The target, a type 12 methyltransferase from Shewanella: MKSQVKDNYQITVATFDKHAKQYQDKYLEFAPYTQSYDCLLSYLTEHSRLLDISCGPGGISRYLVAKEPKLTVFGIDLAPQMISLAKQNVPSGHFELMDCRHLHKLIDRNMPPFDLIACGFALPYLSQTDLVAFFAHLRALIAPQGIVYLSTMEGEDSRSGLQTGSTGDSVYVHYHQYDFIEQQLAANGFQIRDVKRQLFPASEGTTDLFILAQAGA

The starting binder, a 93-residue miniprotein: KVKYVLFPDKNGSPVIIIIFPYDEDDDDPPDVLVISGDTILYNGKRTKSKILSVEIKGDYIYIKYELNGKKYELKLKIDKKTQTLSKAEIKEL

Predicted complex (target, then binder):
């Protein structure tokens, strides 16, 4: 069946694509987020391979490359303007236009496994059904003992929905519970190493959830 | 191609993730099976099958399971180089 309305993920991507520069201006050097990347530093080596999923303007990759210039970076995002910014911010990285709901296409390339996978605020734009496949795909892409960093908006599913701003642009936000994410990680052979939560003072009812997980042997 | 991932759980027992091929025109993610402990999850949902044993011998994975009071063996031929499944056979025990 052909829908007469864009799917919710495509609606969100179009909004972020339109406002990519504004997003970069606000978040590229936003300390609460860059501080959340610090947990990755003890796992970073000159031989590390990073997959940066929904990389946006390349904030996570940029931060890690500044600490280890030899880091191999492979980043994906579905918004063309985000990919353009990521290439500017991380000239040493490889960035592709790709839908993170379709990581099986990356698995099919039989690339060397990744030592680090970063999913910075990718999950709010994925349904629970998307996440089931997503975490299985991460397990197929990651090296044994590899590290996954992920961040999301924690909340009840009943809060999920279309949010329309004053300009008429919309994003569809999925709130996820820690228990569901933990269950999916465990089911796919990841062990949680760290969990942090952060409330935005200006944004009532939004809790950012940061999880560091490690693939088993 | 059907892809698989095989790894041990915390007790050393095998866990198998099976990722099915996708339809390029479909927005839905591809189907996923996870075989772990005594359960099979299909797209994250527990099935009625109960796993009795999982054995890996050479290029084959043998899975014995129970469904509706009957016992079966699923035999999967794997290609370790490409991490793909090339054959699946089921027989009633």
């Amino acid at each position: 069946m052909k829908s007469q309305v864009k799917d919710n993920y495509q609606i969100t991507v179009a909004t972020f694509d339109k406002h990519a520069k504004q997003y970069q201006d606000k978040y590229l050097e936003f300390a609460p987020y860059t501080q959340s990347y610090d947990c990755l530093l003890s796992y970073l080596t000159e031989h590390s391979r990073l997959l940066d999923i929904s990389c946006g303007p390349g904030g996570i990759s940029r931060y890690l490359v500044a600490k280890e210039p030899k880091l191999t970076v492979f980043g994906i995002d579905l918004a063309p303007q985000m990919i353009s910014l990521a290439k500017q911010n991380v000239p040493s990285g490889h960035f592709e236009l790709m839908d993170c709901r379709h990581l099986h296409k990356l698995i099919d390339r039989n690339m060397p496994p990744f030592d680090l996978i970063a999913c910075g605020f990718a999950l709010p734009y994925l349904s629970q059904t998307d996440l089931v496949a997503f975490f299985a795909h991460l397990r197929a892409l990651i090296a044994p003992q590899g590290i996954v960093y992920l961040s999301t908006m924690e909340g009840e599913d009943s809060r999920s929905g279309l949010q329309t701003g004053s300009t008429g642009d919309s994003v569809y936000v999925h709130y996820h519970q820690y228990d569901f994410i933990e269950q999916q990680l465990a089911a796919n052979g990841f062990q949680i190493r760290d969990v942090k939560r952060q409330l935005f003072p200006a944004s009532e009812g939004t809790t950012d959830l940061f999880i560091l997980a490690q693939a088993g042997a | 191609k059907v892809k698989y991932v095989l790894f041990p759980d915390k007790n050393g027992s095998p866990v198998i993730i099976i990722i099915f091929p996708y339809d390029e025109d479909d927005d839905d993610p591809p189907d996923v099976l996870v075989i772990s402990g005594d359960t099979i999850l299909y797209n994250g949902k527990r099935t009625k099958s109960k796993i009795l044993s999982v054995e890996i011998k050479g290029d084959y994975i043998y899975i014995k399971y129970e469904l509706n009071g009957k016992k079966y063996e699923l035999k999967l031929k794997i290609d370790k180089k490409t991490q793909t499944l090339s054959k699946a056979e089921i027989k009633e025990l």

The site was a largely helical face of the target. The binder's first strand laid K3 against target I107 and D108, V5 against R139 and A140, and F7 against R139, N188 and G189. From the next strands, binder I17, I19 and V32 covered target R139, N188, H137, A133 and A136, while a loop carrying Y22, P29 and P30 reached H104, K105, T129, A133 and H137. All structures and effects on binding described here were computed, and none has been tested by experiment.

## Step 1: P8K

Our model suggested that P8K hindered recognition of the target. Binder P8, in the first strand, had only grazed target A217, and lysine made no lasting contact. So small a loss hardly explained the result, although proline may also have restrained the backbone beside F7. The starting sequence remained the working design.

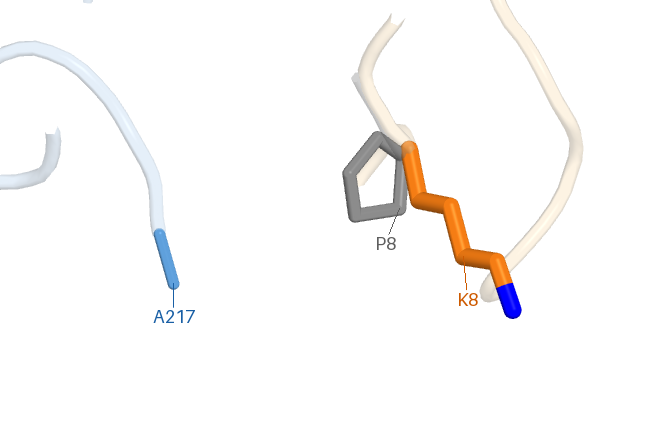
P8K near target A217, with the old side chain in gray, the new one in orange and the target in blue. Dashes in these pictures mark polar contacts in a single prediction; the description keeps to bonds found in a majority of the models.

## Step 2: F7Y

In the F7Y variant, predicted recognition was far poorer than in the working design. The phenylalanine ring had rested against target R139, N188 and G189; with tyrosine, the binder could not be placed reliably. The added hydroxyl may have lacked room or a hydrogen-bonding partner. F7 was kept.

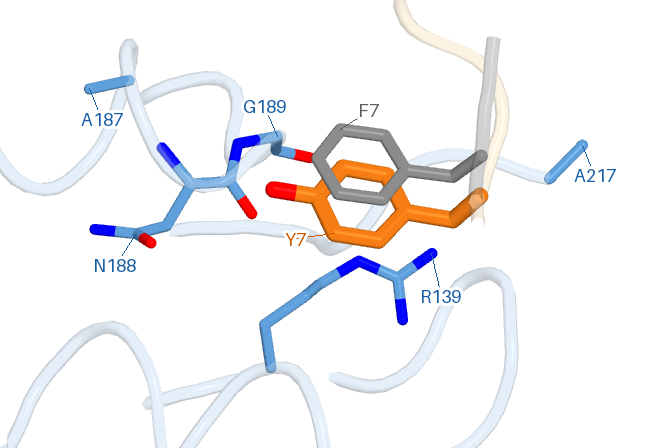
F7Y with target R139, N188 and G189.

## Step 3: N43D

For the binder carrying N43D, the modeled association was strongly disfavored. Binder N43, in a loop, had merely brushed target V132, yet the variant had no dependable binding mode. That contact did not account for so large an effect, and the new negative charge or an altered loop shape remained only possibilities. The substitution was dropped.

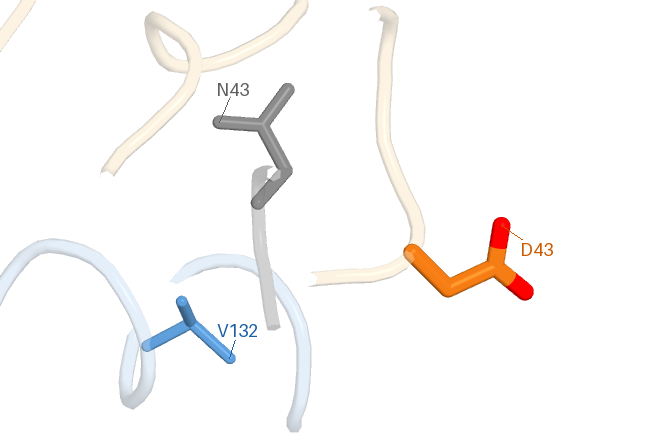
N43D near target V132, overlaid on the earlier design's pose.

## Step 4: I17V/Y22Q/D26P

The model indicated that I17V/Y22Q/D26P weakened recognition. Binder I17, in the second strand, had leaned on target R139 and N188, whereas the shorter valine only skimmed A136 and N188. In the loop, Q22 exchanged the tyrosine's contacts with target H104 and K105 for contact and a hydrogen bond with H102. The backbone of P26 also bonded to H102, where D26 had made no steady contact, and binder P29 lost target A133. The new hydrogen bonds apparently did not repay the lost packing, though no single substitution could be blamed. None was retained.

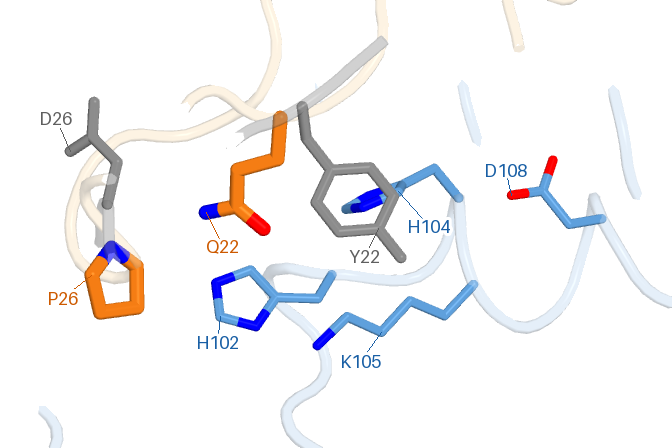
Y22Q/D26P with target H102, H104, K105 and D108.

## Step 5: K3Y

With K3Y, predicted recognition was greatly improved over the working design. Binder K3 had lain against target I107 and D108 and hydrogen-bonded to N110. Tyrosine kept both neighbors and formed its hydrogen bond with D108 instead. A rigid ring probably covered the nonpolar I107 better than a flexible lysine, while still offering the aspartate a donor. The gain came even though binder P29 lost target A133 and P30 lost H104. This variant became the working design.

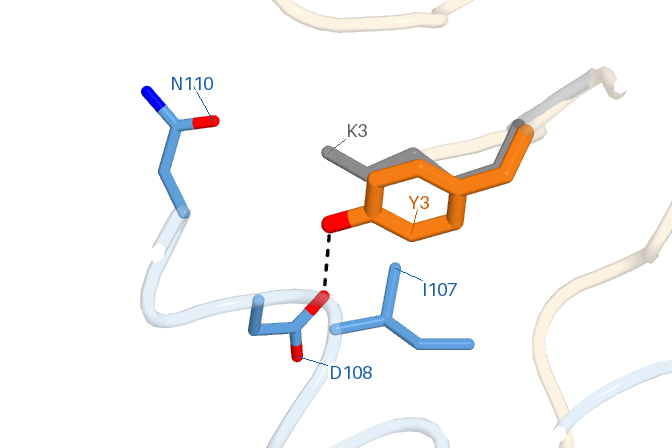
K3Y with target I107, D108 and N110.

## Step 6: Y22H/D27A/N43E

For the binder carrying Y22H/D27A/N43E, association was predicted to be much less favorable, and its position on the target became uncertain. In the working design, binder Y22 now lay against target H102 and H104 and hydrogen-bonded to H102, an arrangement the shorter histidine may not have reproduced. D27A removed a negative charge that had sat near target D7, in principle a relief, but N43E introduced one at the position examined in step 3. These effects could not be separated, and all three substitutions were discarded.

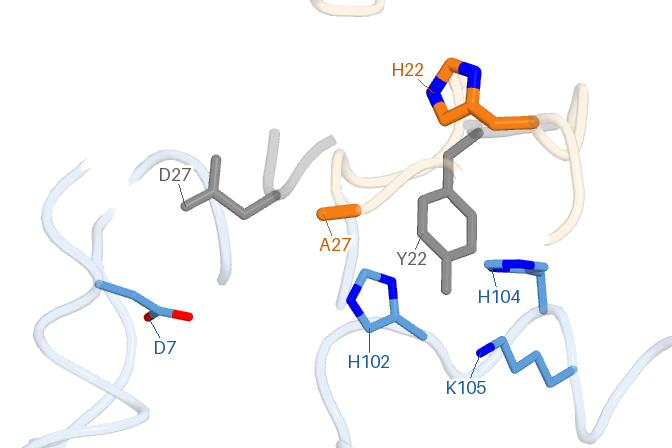
Y22H/D27A with target D7, H102, H104 and K105.

## Step 7: F7G

Our model suggested that F7G severely hindered recognition. Glycine removed the whole side chain that had covered target R139, N188 and G189, and no credible complex emerged. Besides uncovering that patch, it may have loosened the binder's first strand, since glycine generally favors strands poorly. The working design was unchanged.

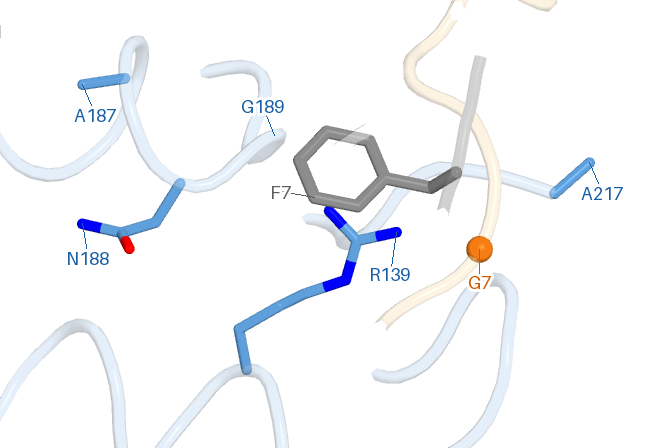
F7G with target R139, N188 and G189.

## Step 8: Y3R/I17M/N43Q

In the Y3R/I17M/N43Q variant, computed recognition was far poorer, with no well-defined placement. Arginine could in principle have paired with target D108, but it gave up the ring that lay on I107. Methionine replaced a branched strand residue beside target R139 and N188 with a more flexible one, and glutamine lengthened the side chain near V132. Any of these might have contributed, and none was carried forward.

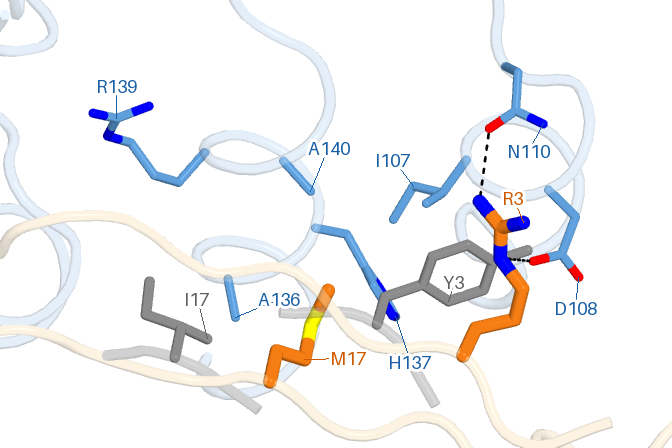
Y3R/I17M with target I107, D108, N110, A136 and R139.

## Step 9: F7L

For the binder carrying F7L, the predicted association was strongly disfavored. Leucine preserved nonpolar character at the patch formed by target R139, N188 and G189, yet the model could not settle on a binding mode. Together with the tyrosine and glycine results, this suggested a need for a flat ring without a polar tip, a shape suited to lying against an arginine side chain and the exposed backbone of a glycine. F7 stayed.

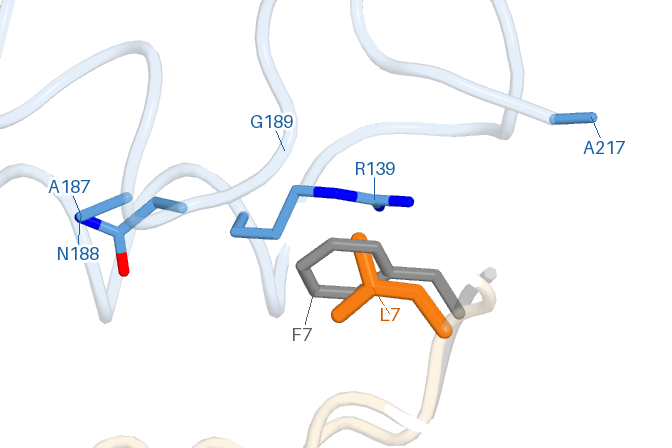
F7L with target R139, N188 and G189.

## Step 10: V5A/Y22F/Q83W

The model indicated that V5A/Y22F/Q83W greatly impaired recognition, leaving the binder without a reliable position. Alanine shortened the side chain that met target R139 and A140, and phenylalanine lacked the hydroxyl available for bonding to H102. Tryptophan added bulk in the eighth strand, where binder Q83 had lightly touched target A140. Lost packing, a lost hydrogen bond and crowding were all plausible causes. The set was rejected.

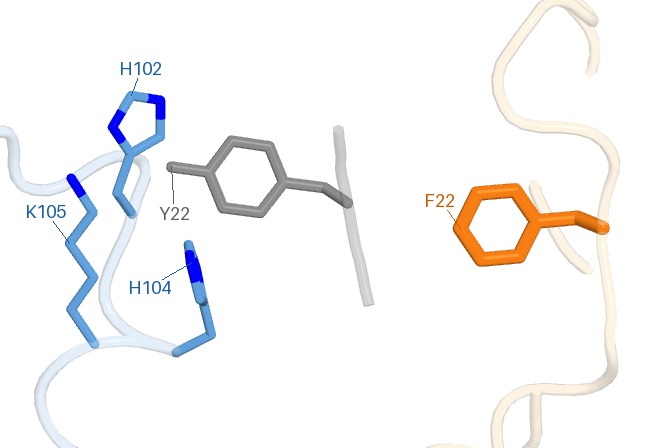
Y22F with target H102, H104 and K105, overlaid on the earlier design's pose.

## Step 11: F7L/V34I/G44Y

With F7L/V34I/G44Y, predicted recognition fell far below that of the working design, and the complex was again poorly defined. Binder V34, in the third strand, had just reached target A187 and N188, and G44, in a loop, had grazed V132. Enlarging them did not compensate for F7L, which had been highly damaging alone, so their own effects remained unknown. None was kept.

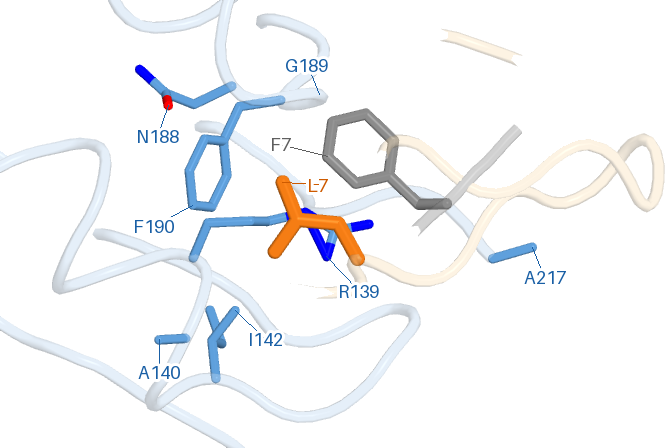
F7L with target R139, N188, G189 and F190, overlaid on the earlier design's pose.

## Step 12: F7A/E24V/V32I

For the binder carrying F7A/E24V/V32I, the modeled association was much less favorable, and no trustworthy arrangement was found. Alanine removed the ring from target R139, N188 and G189, probably reason enough given the earlier results. E24V also removed an acidic loop residue lightly touching target K105, and V32I added bulk against A133 and A136. The working design stood.

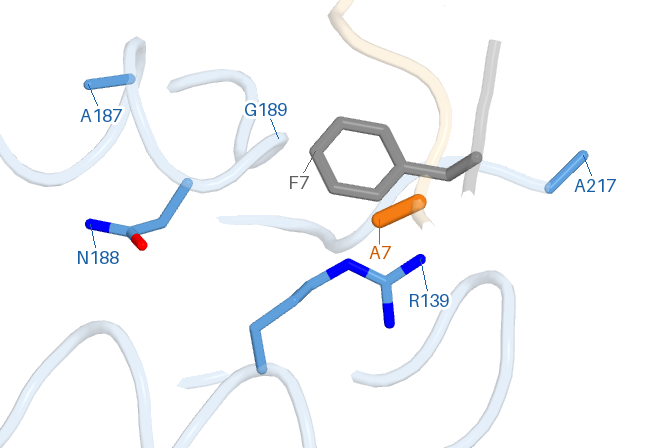
F7A with target R139, N188 and G189.

## Step 13: P8K/S49T/N68D

Our model suggested that P8K/S49T/N68D enhanced recognition. Binder P8 had by now come to rest on target A217, a contact that lysine gave up, and loop positions 49 and 68 made no steady contact before or after. The contacts at these positions therefore did not explain the gain. P8K alone had been unfavorable in the starting sequence, so its companions or the presence of Y3 may have mattered. All three substitutions entered the working design.

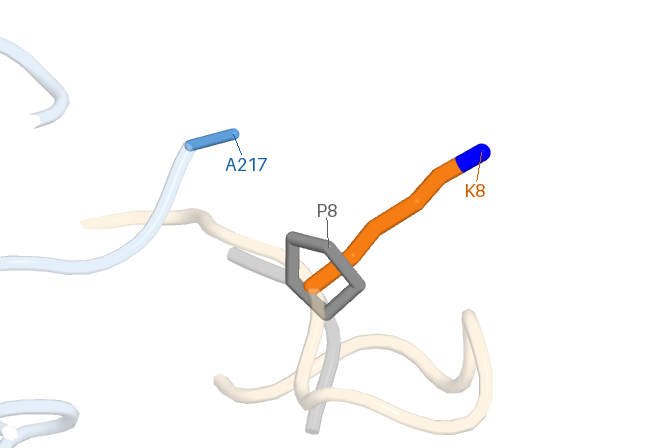
P8K near target A217.

## Step 14: V5N/Y22D/L41F

In the V5N/Y22D/L41F variant, predicted recognition was far poorer. N5 kept the valine's contacts with target R139 and A140 and added a hydrogen bond to the backbone of A136. D22 still bonded to H102 but lost the ring's packing against H102 and H104. F41, in the fourth strand, lost the leucine's faint contact with target A187. Elsewhere, binder I17 parted from R139, and Q83 lost a hydrogen bond it had been making to the backbone of A140. As in step 4, polar bonds seemed a poor exchange for close packing, though the causes were entangled. The variant was set aside.

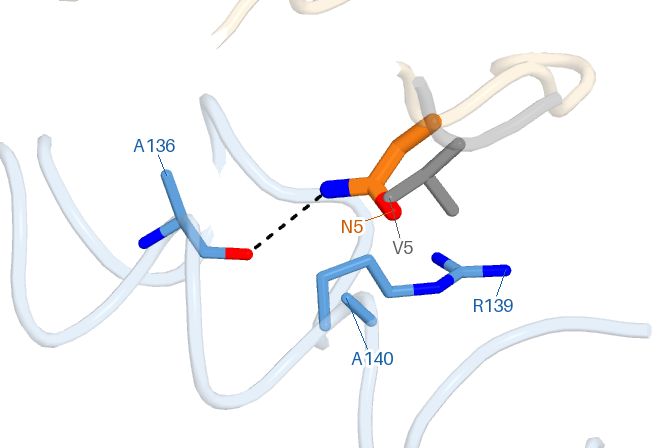
V5N with target A136, R139 and A140.

## Step 15: I19V/E24R/V32Y

For the binder carrying I19V/E24R/V32Y, association was predicted to be strongly disfavored, with no convincing placement. Valine shortened the side chain lying on target A136 and H137, while tyrosine may have crowded the neighboring surface at A133 and A136. E24R reversed a charge at the edge of target H104 and K105, potentially repelling the lysine. Their separate contributions were unresolved, and none was adopted.

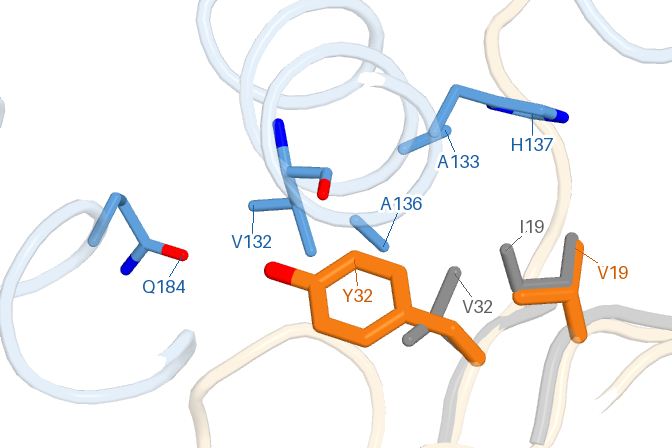
I19V/V32Y with target A133, A136 and H137, overlaid on the earlier design's pose.

## Step 16: K1N/V5L/D27S

The model indicated that K1N/V5L/D27S sharply reduced recognition, and it could not position the binder with confidence. Binder K1 had formed a salt bridge with target D108, which neutral asparagine could not supply. Leucine changed the size and branching of the residue against R139 and A140. Any benefit from removing the negative charge near target D7 was not apparent in this combination, which was discarded.

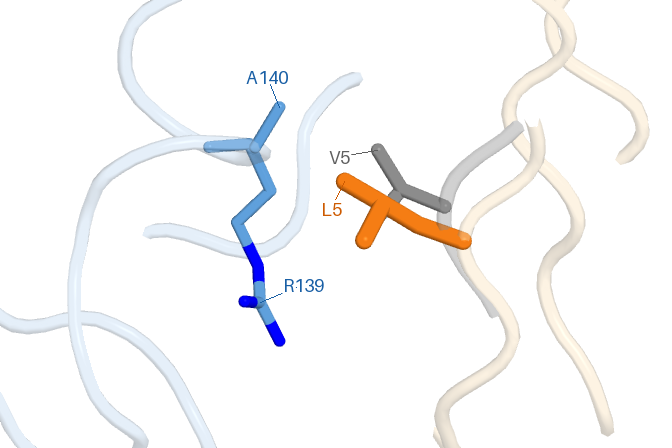
V5L with target R139 and A140.

## Step 17: K81S

With K81S, predicted recognition was about equal to that of the working design. Binder K81, in a loop, had hydrogen-bonded to target N110 through its backbone, whereas serine only brushed that residue. Neither the bond nor the lysine side chain appeared to contribute much. With no clear gain, K81 was retained.

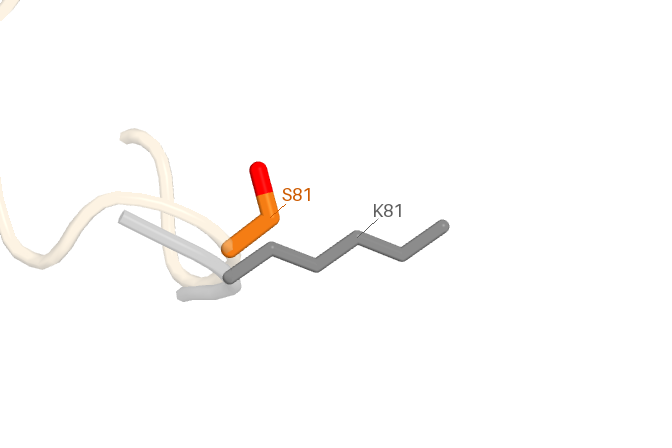
K81S, with no target residue close enough to be drawn.

## Step 18: Y3W/F7Y/I17F

For the binder carrying Y3W/F7Y/I17F, the computed association was heavily disfavored, and the binding mode was indeterminate. Tryptophan replaced a tyrosine that now touched target H104 as well as I107 and D108, and phenylalanine enlarged binder position 17 beside R139 and N188. F7Y had already been very unfavorable alone, so neither companion could be judged. None was carried forward.

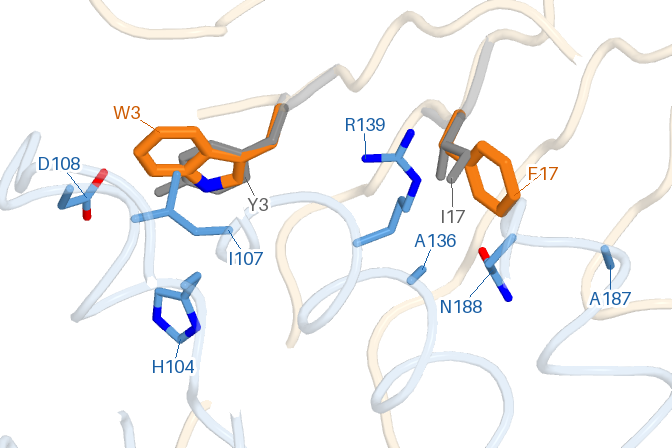
Y3W/I17F with target H104, I107, D108, R139 and N188, overlaid on the earlier design's pose.

## The resulting design

The best design came from step 13 and carried K3Y/P8K/S49T/N68D. Its interface was modeled with confidence, and it was predicted to recognize the target far better than the starting binder.

Its sequence: KVYYVLFKDKNGSPVIIIIFPYDEDDDDPPDVLVISGDTILYNGKRTKTKILSVEIKGDYIYIKYELDGKKYELKLKIDKKTQTLSKAEIKEL

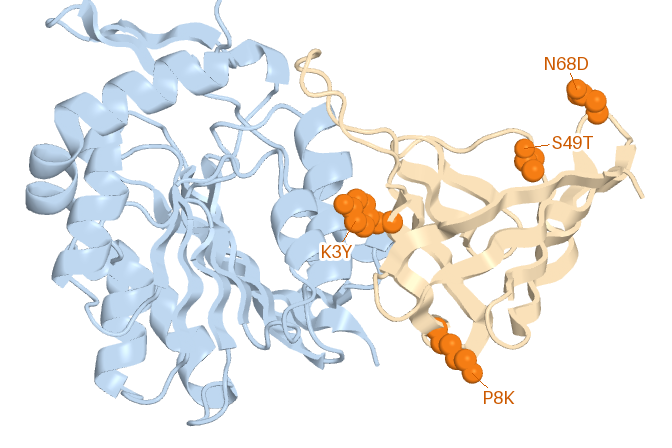
The whole final complex, with the target in pale blue, the binder in pale orange and the side chains that differ from the start as orange spheres.

The predictions favored two aromatic residues on the binder's first strand: tyrosine at position 3, covering target H104 and I107 and hydrogen-bonding to D108, and phenylalanine at position 7, against R139, N188 and G189. These had the firmest support, since both positions were varied alone.

Around them, the favored design placed branched nonpolar side chains at V5, I17, I19 and V32 over target A133, A136, H137, R139, A140 and N188, with P29 and P30 extending the contact toward T129 and D130. Binder Y22 offered both a ring and a hydrogen bond to the H102 and H104 region, K1 paired with D108, and Q83 bonded to the backbone of A140. Evidence for these preferences was weaker, coming from modeled contacts and combined substitutions. Position 81 tolerated serine, and the value of removing the charge at D27 remained open.

The predictions argued against making position 7 smaller, aliphatic or hydroxylated, against aspartate at position 43 despite its marginal contact, and, more tentatively, against resizing the central nonpolar residues or trading their packing and that of Y22 for additional hydrogen bonds.